# Designing a minibinder against Citrobacter UreE

The binder covers a largely nonpolar helix face, with neighbouring strand and loop residues, on the urease accessory protein UreE from Citrobacter.

Target sequence: MYLIERTLGNINSHGALDLSAEDIKHDVLVLEQWEAQKSRCRKKSQFGYDIGLSLDRHLRLNDGDILLYDKNNRYLLTVKIQLRRVMIVDLGLFGVEKITDLLTRAFELGHALGNQHWKAVIKGYCVFIPIVVADKMLASVMKSHGYTEGQYYFTEGEKVIPLLTPSESRLLFGGTEEAHTHVHIDH

Starting design, a three-helix minibinder of 65 residues: GPPKQPLQDFIKALMGFAMRNAEDGGDEKFRRLKDLLQRLMDAAENGDDDEDIEELFRQLLRAIQ

Co-folded model of the target and the binder:
Amino acid sequence: MYLIERTLGNINSHGALDLSAEDIKHDVLVLEQWEAQKSRCRKKSQFGYDIGLSLDRHLRLNDGDILLYDKNNRYLLTVKIQLRRVMIVDLGLFGVEKITDLLTRAFELGHALGNQHWKAVIKGYCVFIPIVVADKMLASVMKSHGYTEGQYYFTEGEKVIPLLTPSESRLLFGGTEEAHTHVHIDH
Amino acid sequence: GPPKQPLQDFIKALMGFAMRNAEDGGDEKFRRLKDLLQRLMDAAENGDDDEDIEELFRQLLRAIQ
């Protein structure tokens, strides 16, 4: 078991290790966003190594953080934070010139989301909904409310992050309470 | 039509209200708001006066606050 008490940097940072010219075995510890907020965690890497995290409770893991770098064995372990996938509903595709249809659909969608206890970020005419059930179940709900293909779609959470404020990201993914307590995080 | 930004803000408020009141079992509030939306749709389709349509919008805004 590898015990990890701190990070060694981030693979995505300016001045990160140059690994492209070496025969480095790149292993990954895949964490969901809520797992990355814990100070203590035990999980197998993709290569199957037993990884124990025992971090300072003020330390928060970020995507691409370097957990181990063993030059002698040419081994690198980094963190991959797996964000939830997101459904996007574009209310603007119903034609903003028919305002009453737009308002009715927005109200009915909001009511449906509330009944499912699903979170959403509303930005412009787009509604961003974290996928917490199977895609076909979510698509079934959308079809039962009169939505067709092209009026909603699914994408990776990573592609949505640049469109969101920190507060919106926290709402959607649940692992970014940093919008309020980032500097003074209690784990 | 109204400017895009105020409409977007109104949609956000309307959806937020609907989400909160669905969890609260707000059948009465939901029915009232749906009735207001239907009245607004009918008024717009019938070509009612802008003042009457604006009053329906104000009633809807007050109901979702």

All structures and binding changes here come from computational prediction rather than experiment. Each round makes substitutions in the baseline, the best design so far, and is judged against it.

Round 1. K4R changes a residue in the binder's N-terminal loop that has no steady target contact. The predicted consequence for complex formation is essentially no difference. Arginine also makes no lasting contact, which probably explains this, and K4 stays.

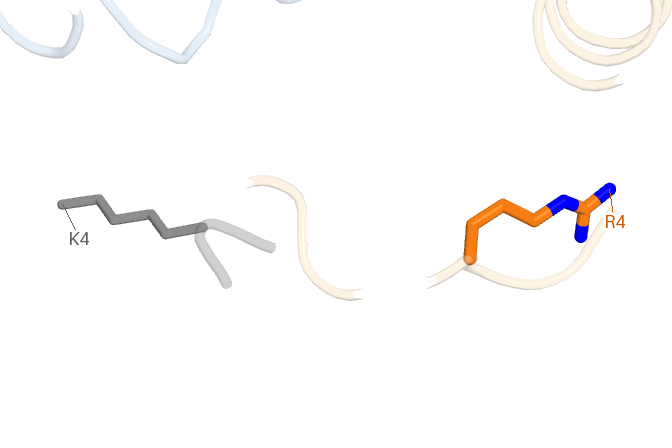
K4R with the old binder laid onto the new pose, the old side chain gray and the new orange; target residues, blue in close-ups, are too distant to appear. Only one of the repeated predictions is pictured each time, with dashes for its possible hydrogen bonds; the text follows the consensus of the predictions, so the two can differ.

Round 2. Q8K replaces a helix 1 glutamine lying against target G124 and Y125. If the binder takes on this substitution, its engagement is predicted to be impaired. Lysine touches the same pair, so the contacts do not explain the loss. Q8 stays.

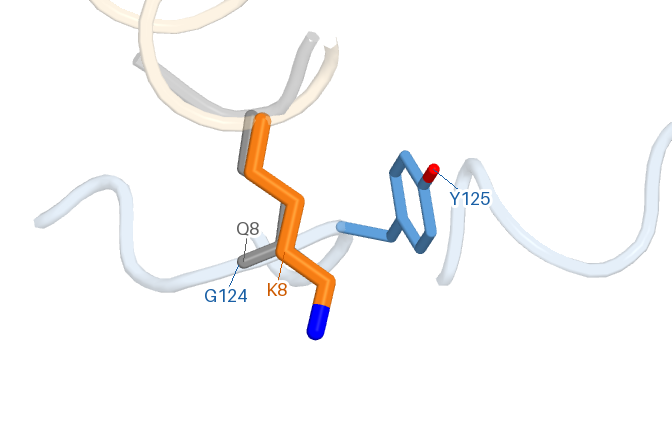
Q8K beside target G124 and Y125.

Round 3. M15F and E23D come together. M15, in helix 1, contacts target A106, L109, I122 and V127, while loop residue E23 meets target G114 and H117. The prediction flags a possible affinity gain. F15 trades A106 for target G110, L113 and A120, and D23 only grazes the surface. The ring plausibly fills this nonpolar patch better, though neither substitution is isolated. Both enter the baseline.

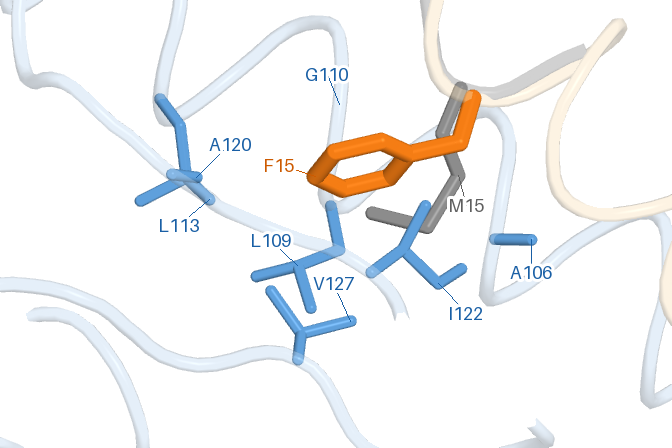
M15F among target A106, L109, G110, L113, A120, I122 and V127.

Round 4. Q8W and M19L alter helix 1, where Q8 touches target G124 and Y125, and M19 touches target G110, L113 and A120. Predicted affinity afterwards is greatly reduced. The binder cannot be placed reliably, so contacts offer no explanation and neither substitution can be singled out. Both are dropped.

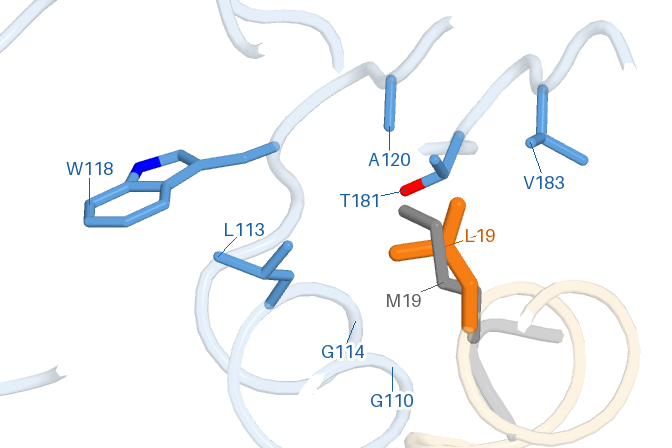
M19L with target residues including G110, L113, G114, W118 and A120.

Round 5. F15S removes the ring resting on target L109, G110, L113, A120, I122 and V127. For complex formation, the computed consequence is a large loss. Serine hydrogen-bonds to the backbone of target A106 but keeps only I122 from that patch, and binder L7 loses target I99. A hydrogen bond apparently cannot replace so much nonpolar packing. F15 stays.

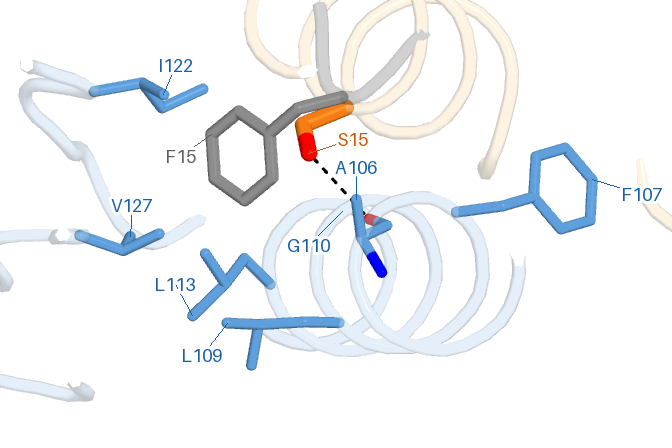
F15S with target A106, L109, G110, L113, I122 and V127.

Round 6. L37V shortens a helix 2 side chain that sits against target L103 and F107. With it, engagement is expected to be severely impaired. Valine only brushes L103, while binder M19 loses target L113 and binder L40 loses target T100. Leucine's reach seems necessary to seat this helix, and it is retained.

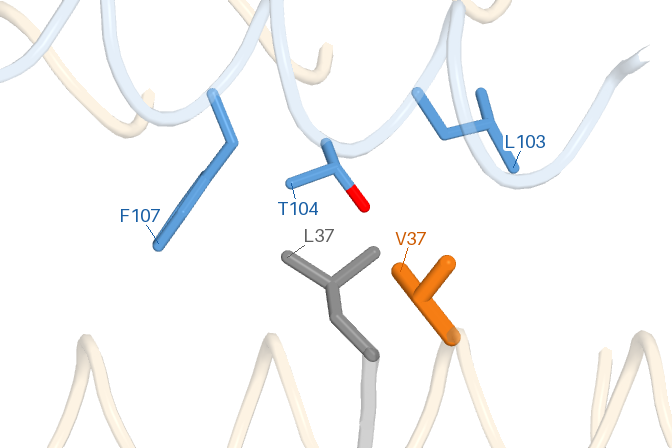
L37V opposite target L103, T104 and F107.

Round 7. I11V is paired with A44Y. I11, in helix 1, contacts target L102 and Y125, and A44, in helix 2, hardly reaches target T100. The pair is flagged for a predicted affinity gain. Valine keeps the same partners and tyrosine settles against T100. That added packing may be the reason, but the effects are not separated. Both are carried forward.

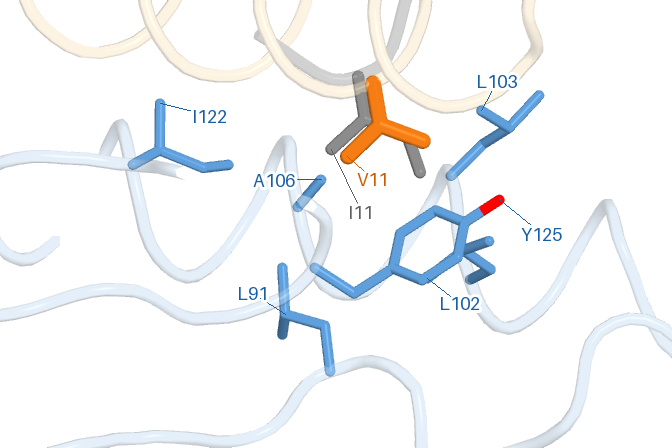
I11V near target L91, L102, L103, A106, I122 and Y125.

Round 8. L37Y and F57M change the leucine on target L103 and F107 and a helix 3 ring on target I99 and L103. Modelled affinity after these substitutions is sharply reduced. Y37 keeps only F107, M57 has no stable target contact, and several other contacts rearrange. Tyrosine may be too bulky here, though losing the F57 ring could also matter. Neither is kept.

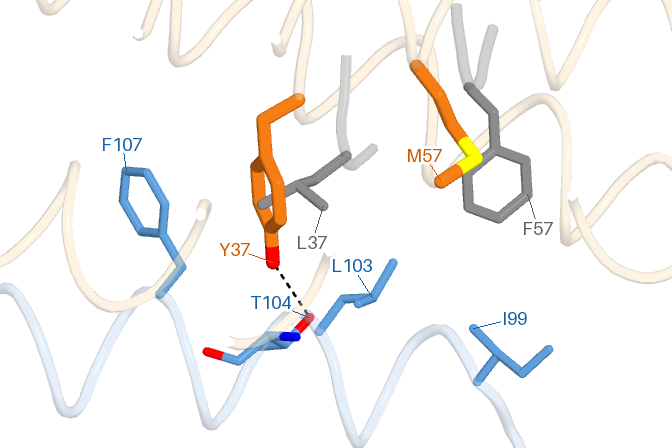
L37Y and F57M with target I99, L103, T104 and F107.

Round 9. L33P replaces a helix 2 leucine touching target F107. Its predicted consequence for complex formation is a gain. Proline makes no steady target contact and binder L40 loses target T100, but binder F17 now meets F107. Proline usually disrupts helices, and here a local adjustment may let the two aromatic rings meet. L33P joins the baseline.

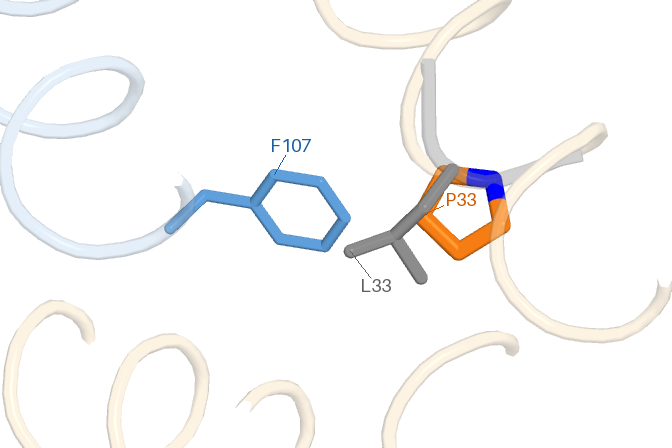
L33P beside target F107.

Round 10. G16L and A22T change a helix 1 glycine with no steady target contact and a loop alanine against target H111, G114 and N115. If the binder takes on both, engagement is expected to be impaired. L16 reaches target I122, T22 loses H111, and binder L7 loses target I99. Extra bulk at either site may disturb the fit. The baseline stands.

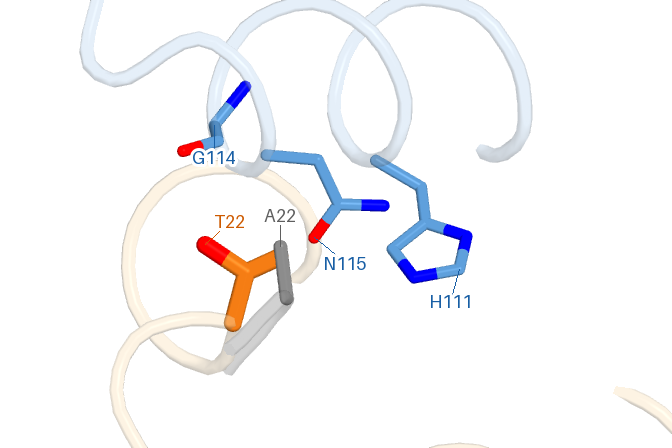
A22T with target H111, G114 and N115.

Round 11. A18V accompanies L37N. A18, in helix 1, lies against target F107, G110 and H111, and L37 against target L103 and F107. The prediction flags a large affinity loss. V18 keeps its partners, N37 exchanges its packing for a hydrogen bond to target T104, and binder L14 and F17 lose F107. Poorer coverage of that ring is a likely cause. Both are discarded.

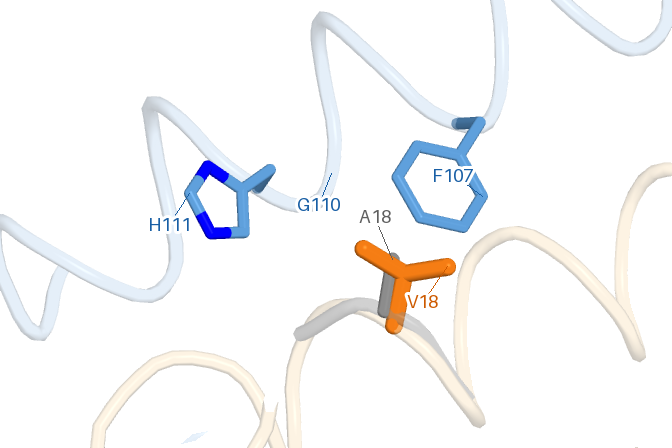
A18V against target F107, G110 and H111.

Round 12. L37N alone replaces the leucine on target L103 and F107. Predicted affinity is greatly reduced. Asparagine again hydrogen-bonds to target T104 instead of packing, so this substitution suffices for a large loss. Together with the valine and tyrosine variants, it suggests a need for leucine's shape as well as its nonpolar character. L37 stays.

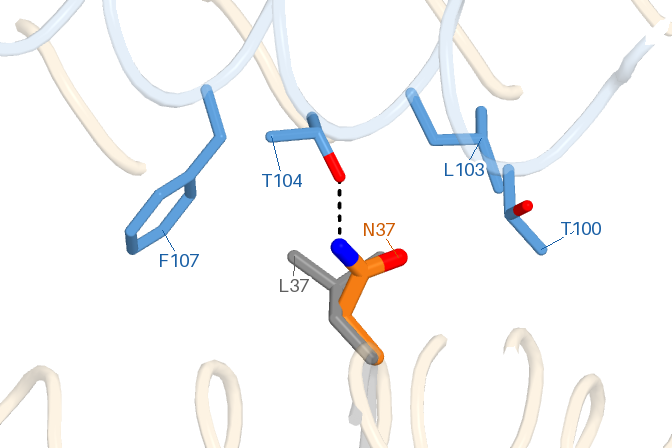
L37N with target T100, L103, T104 and F107.

Round 13. A22T comes with D49P, both in loops. A22 touches target H111, G114 and N115, while D49 has no lasting target contact. The computed effect on complex formation is a loss. P49 gains no contact and T22 again gives up H111. The recurrence suggests threonine fits poorly, although it is not tested alone. Neither is adopted.

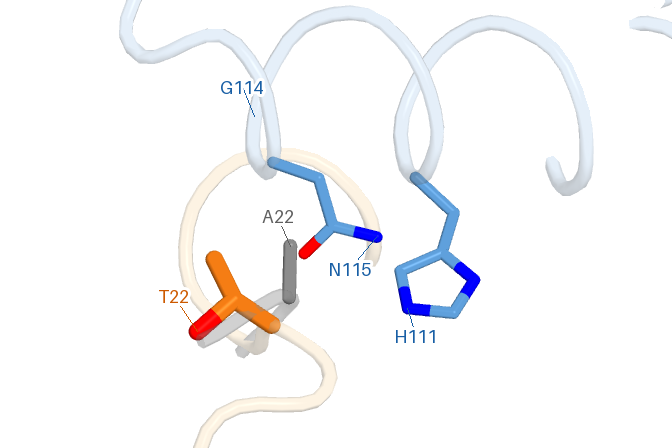
A22T beside target H111, G114 and N115.

Round 14. F17V replaces the helix 1 ring that has contacted target F107 since round 9. With valine there, engagement is predicted to be strongly impaired. V17 has no steady target contact, and a new contact between binder M41 and target T104 does not compensate. This supports a role for the aromatic pairing. F17 stays.

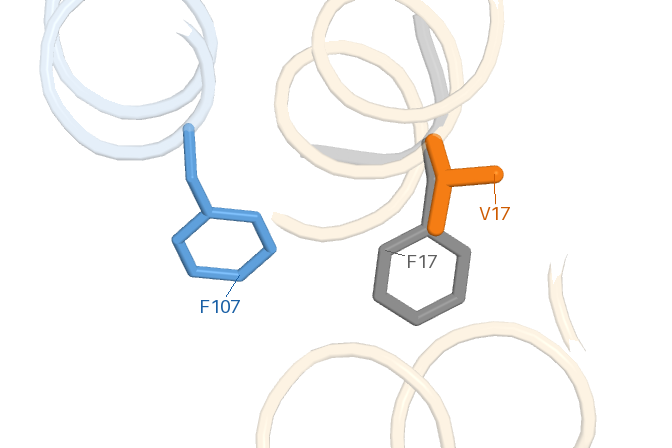
F17V opposite target F107.

Round 15. L40V shortens a helix 2 residue that only grazes target T100. The prediction flags a possible affinity loss. Valine loses that touch, and target I99 gains binder Y44 but loses binder F57. The effect may be indirect, through how the binder's helices fit together. L40 is retained.

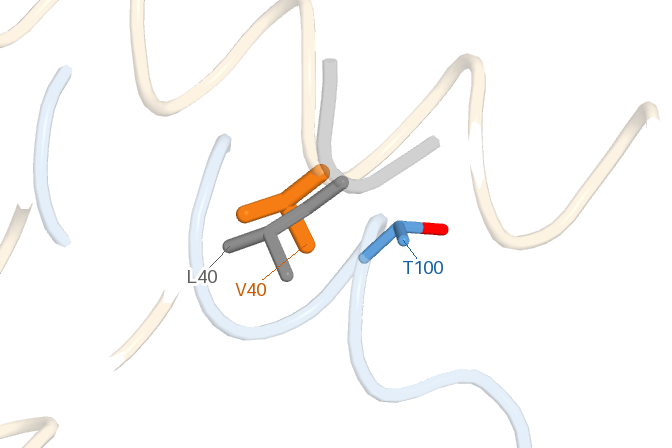
L40V near target T100.

Round 16. F15Q and A18S put polar groups into helix 1. F15 covers the target's nonpolar patch around L109, L113 and I122, and A18 meets target F107, G110 and H111. Computed affinity afterwards is reduced. The binder shifts, with Q15 hydrogen-bonding to the target backbone at G110 and W118, and S18 at H111 and N115. Binder L7, Q8 and V11 lose contacts, and the new bonds seemingly fail to repay the lost packing. Both are dropped.

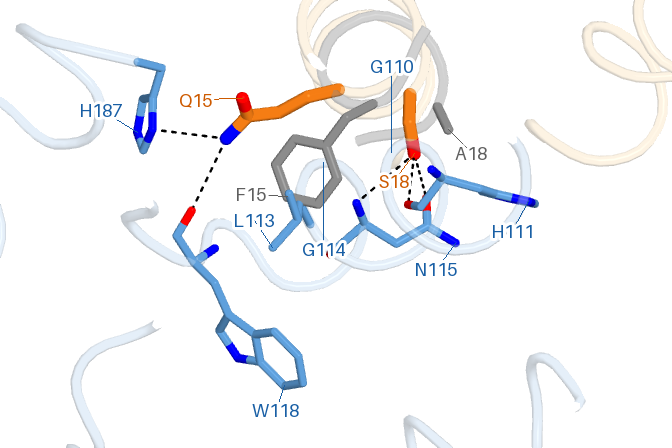
F15Q and A18S, with the old binder laid onto the new pose, near target G110, H111, L113, G114, N115 and W118.

Round 17. A18V alone enlarges the alanine facing target F107, G110 and H111. The predicted consequence for complex formation is a loss. Valine keeps those neighbours, but binder F17 loses F107, as in round 11. The branched side chain probably holds the rings apart. A18 stays.

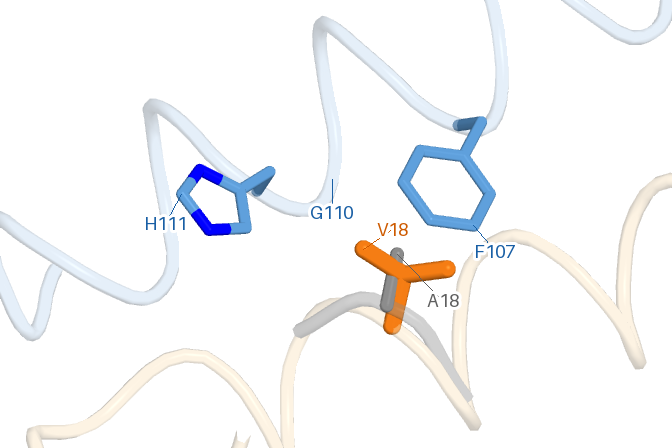
A18V with target F107, G110 and H111.

The best design overall is the baseline from round 9, carrying I11V, M15F, E23D, L33P and A44Y. Its predicted binding is far better than that of the starting design, and its interface is modelled with confidence.

Final design: GPPKQPLQDFVKALFGFAMRNADDGGDEKFRRPKDLLQRLMDAYENGDDDEDIEELFRQLLRAIQ

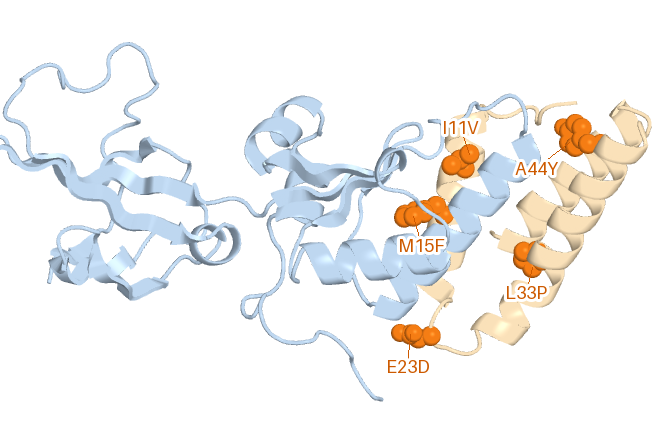
The whole final complex, target pale blue and binder pale orange, with side chains that differ from the start as orange spheres.

Against this target, the predictions favor closely fitted nonpolar packing in two areas. One is the target patch around L109, L113, A120, I122 and V127, best served by phenylalanine at binder position 15, with M19 alongside. The other is target L103 and F107, where they favor leucine at binder position 37 and an aromatic ring at 17, which makes its contact when proline occupies 33. Small alanines are preferred at binder positions 18 and, less certainly, 22, and glutamine at 8 and leucine at 40 are worth keeping. In the final model, binder V11 rests on target L102 and Y125, binder Y44 rests on target T100, and binder D23 hydrogen-bonds to target H117, though their individual value is unresolved. The predictions disfavor trading packing for hydrogen bonds at binder positions 15 and 37, shortening 17, 37 or 40, and adding bulk at 18.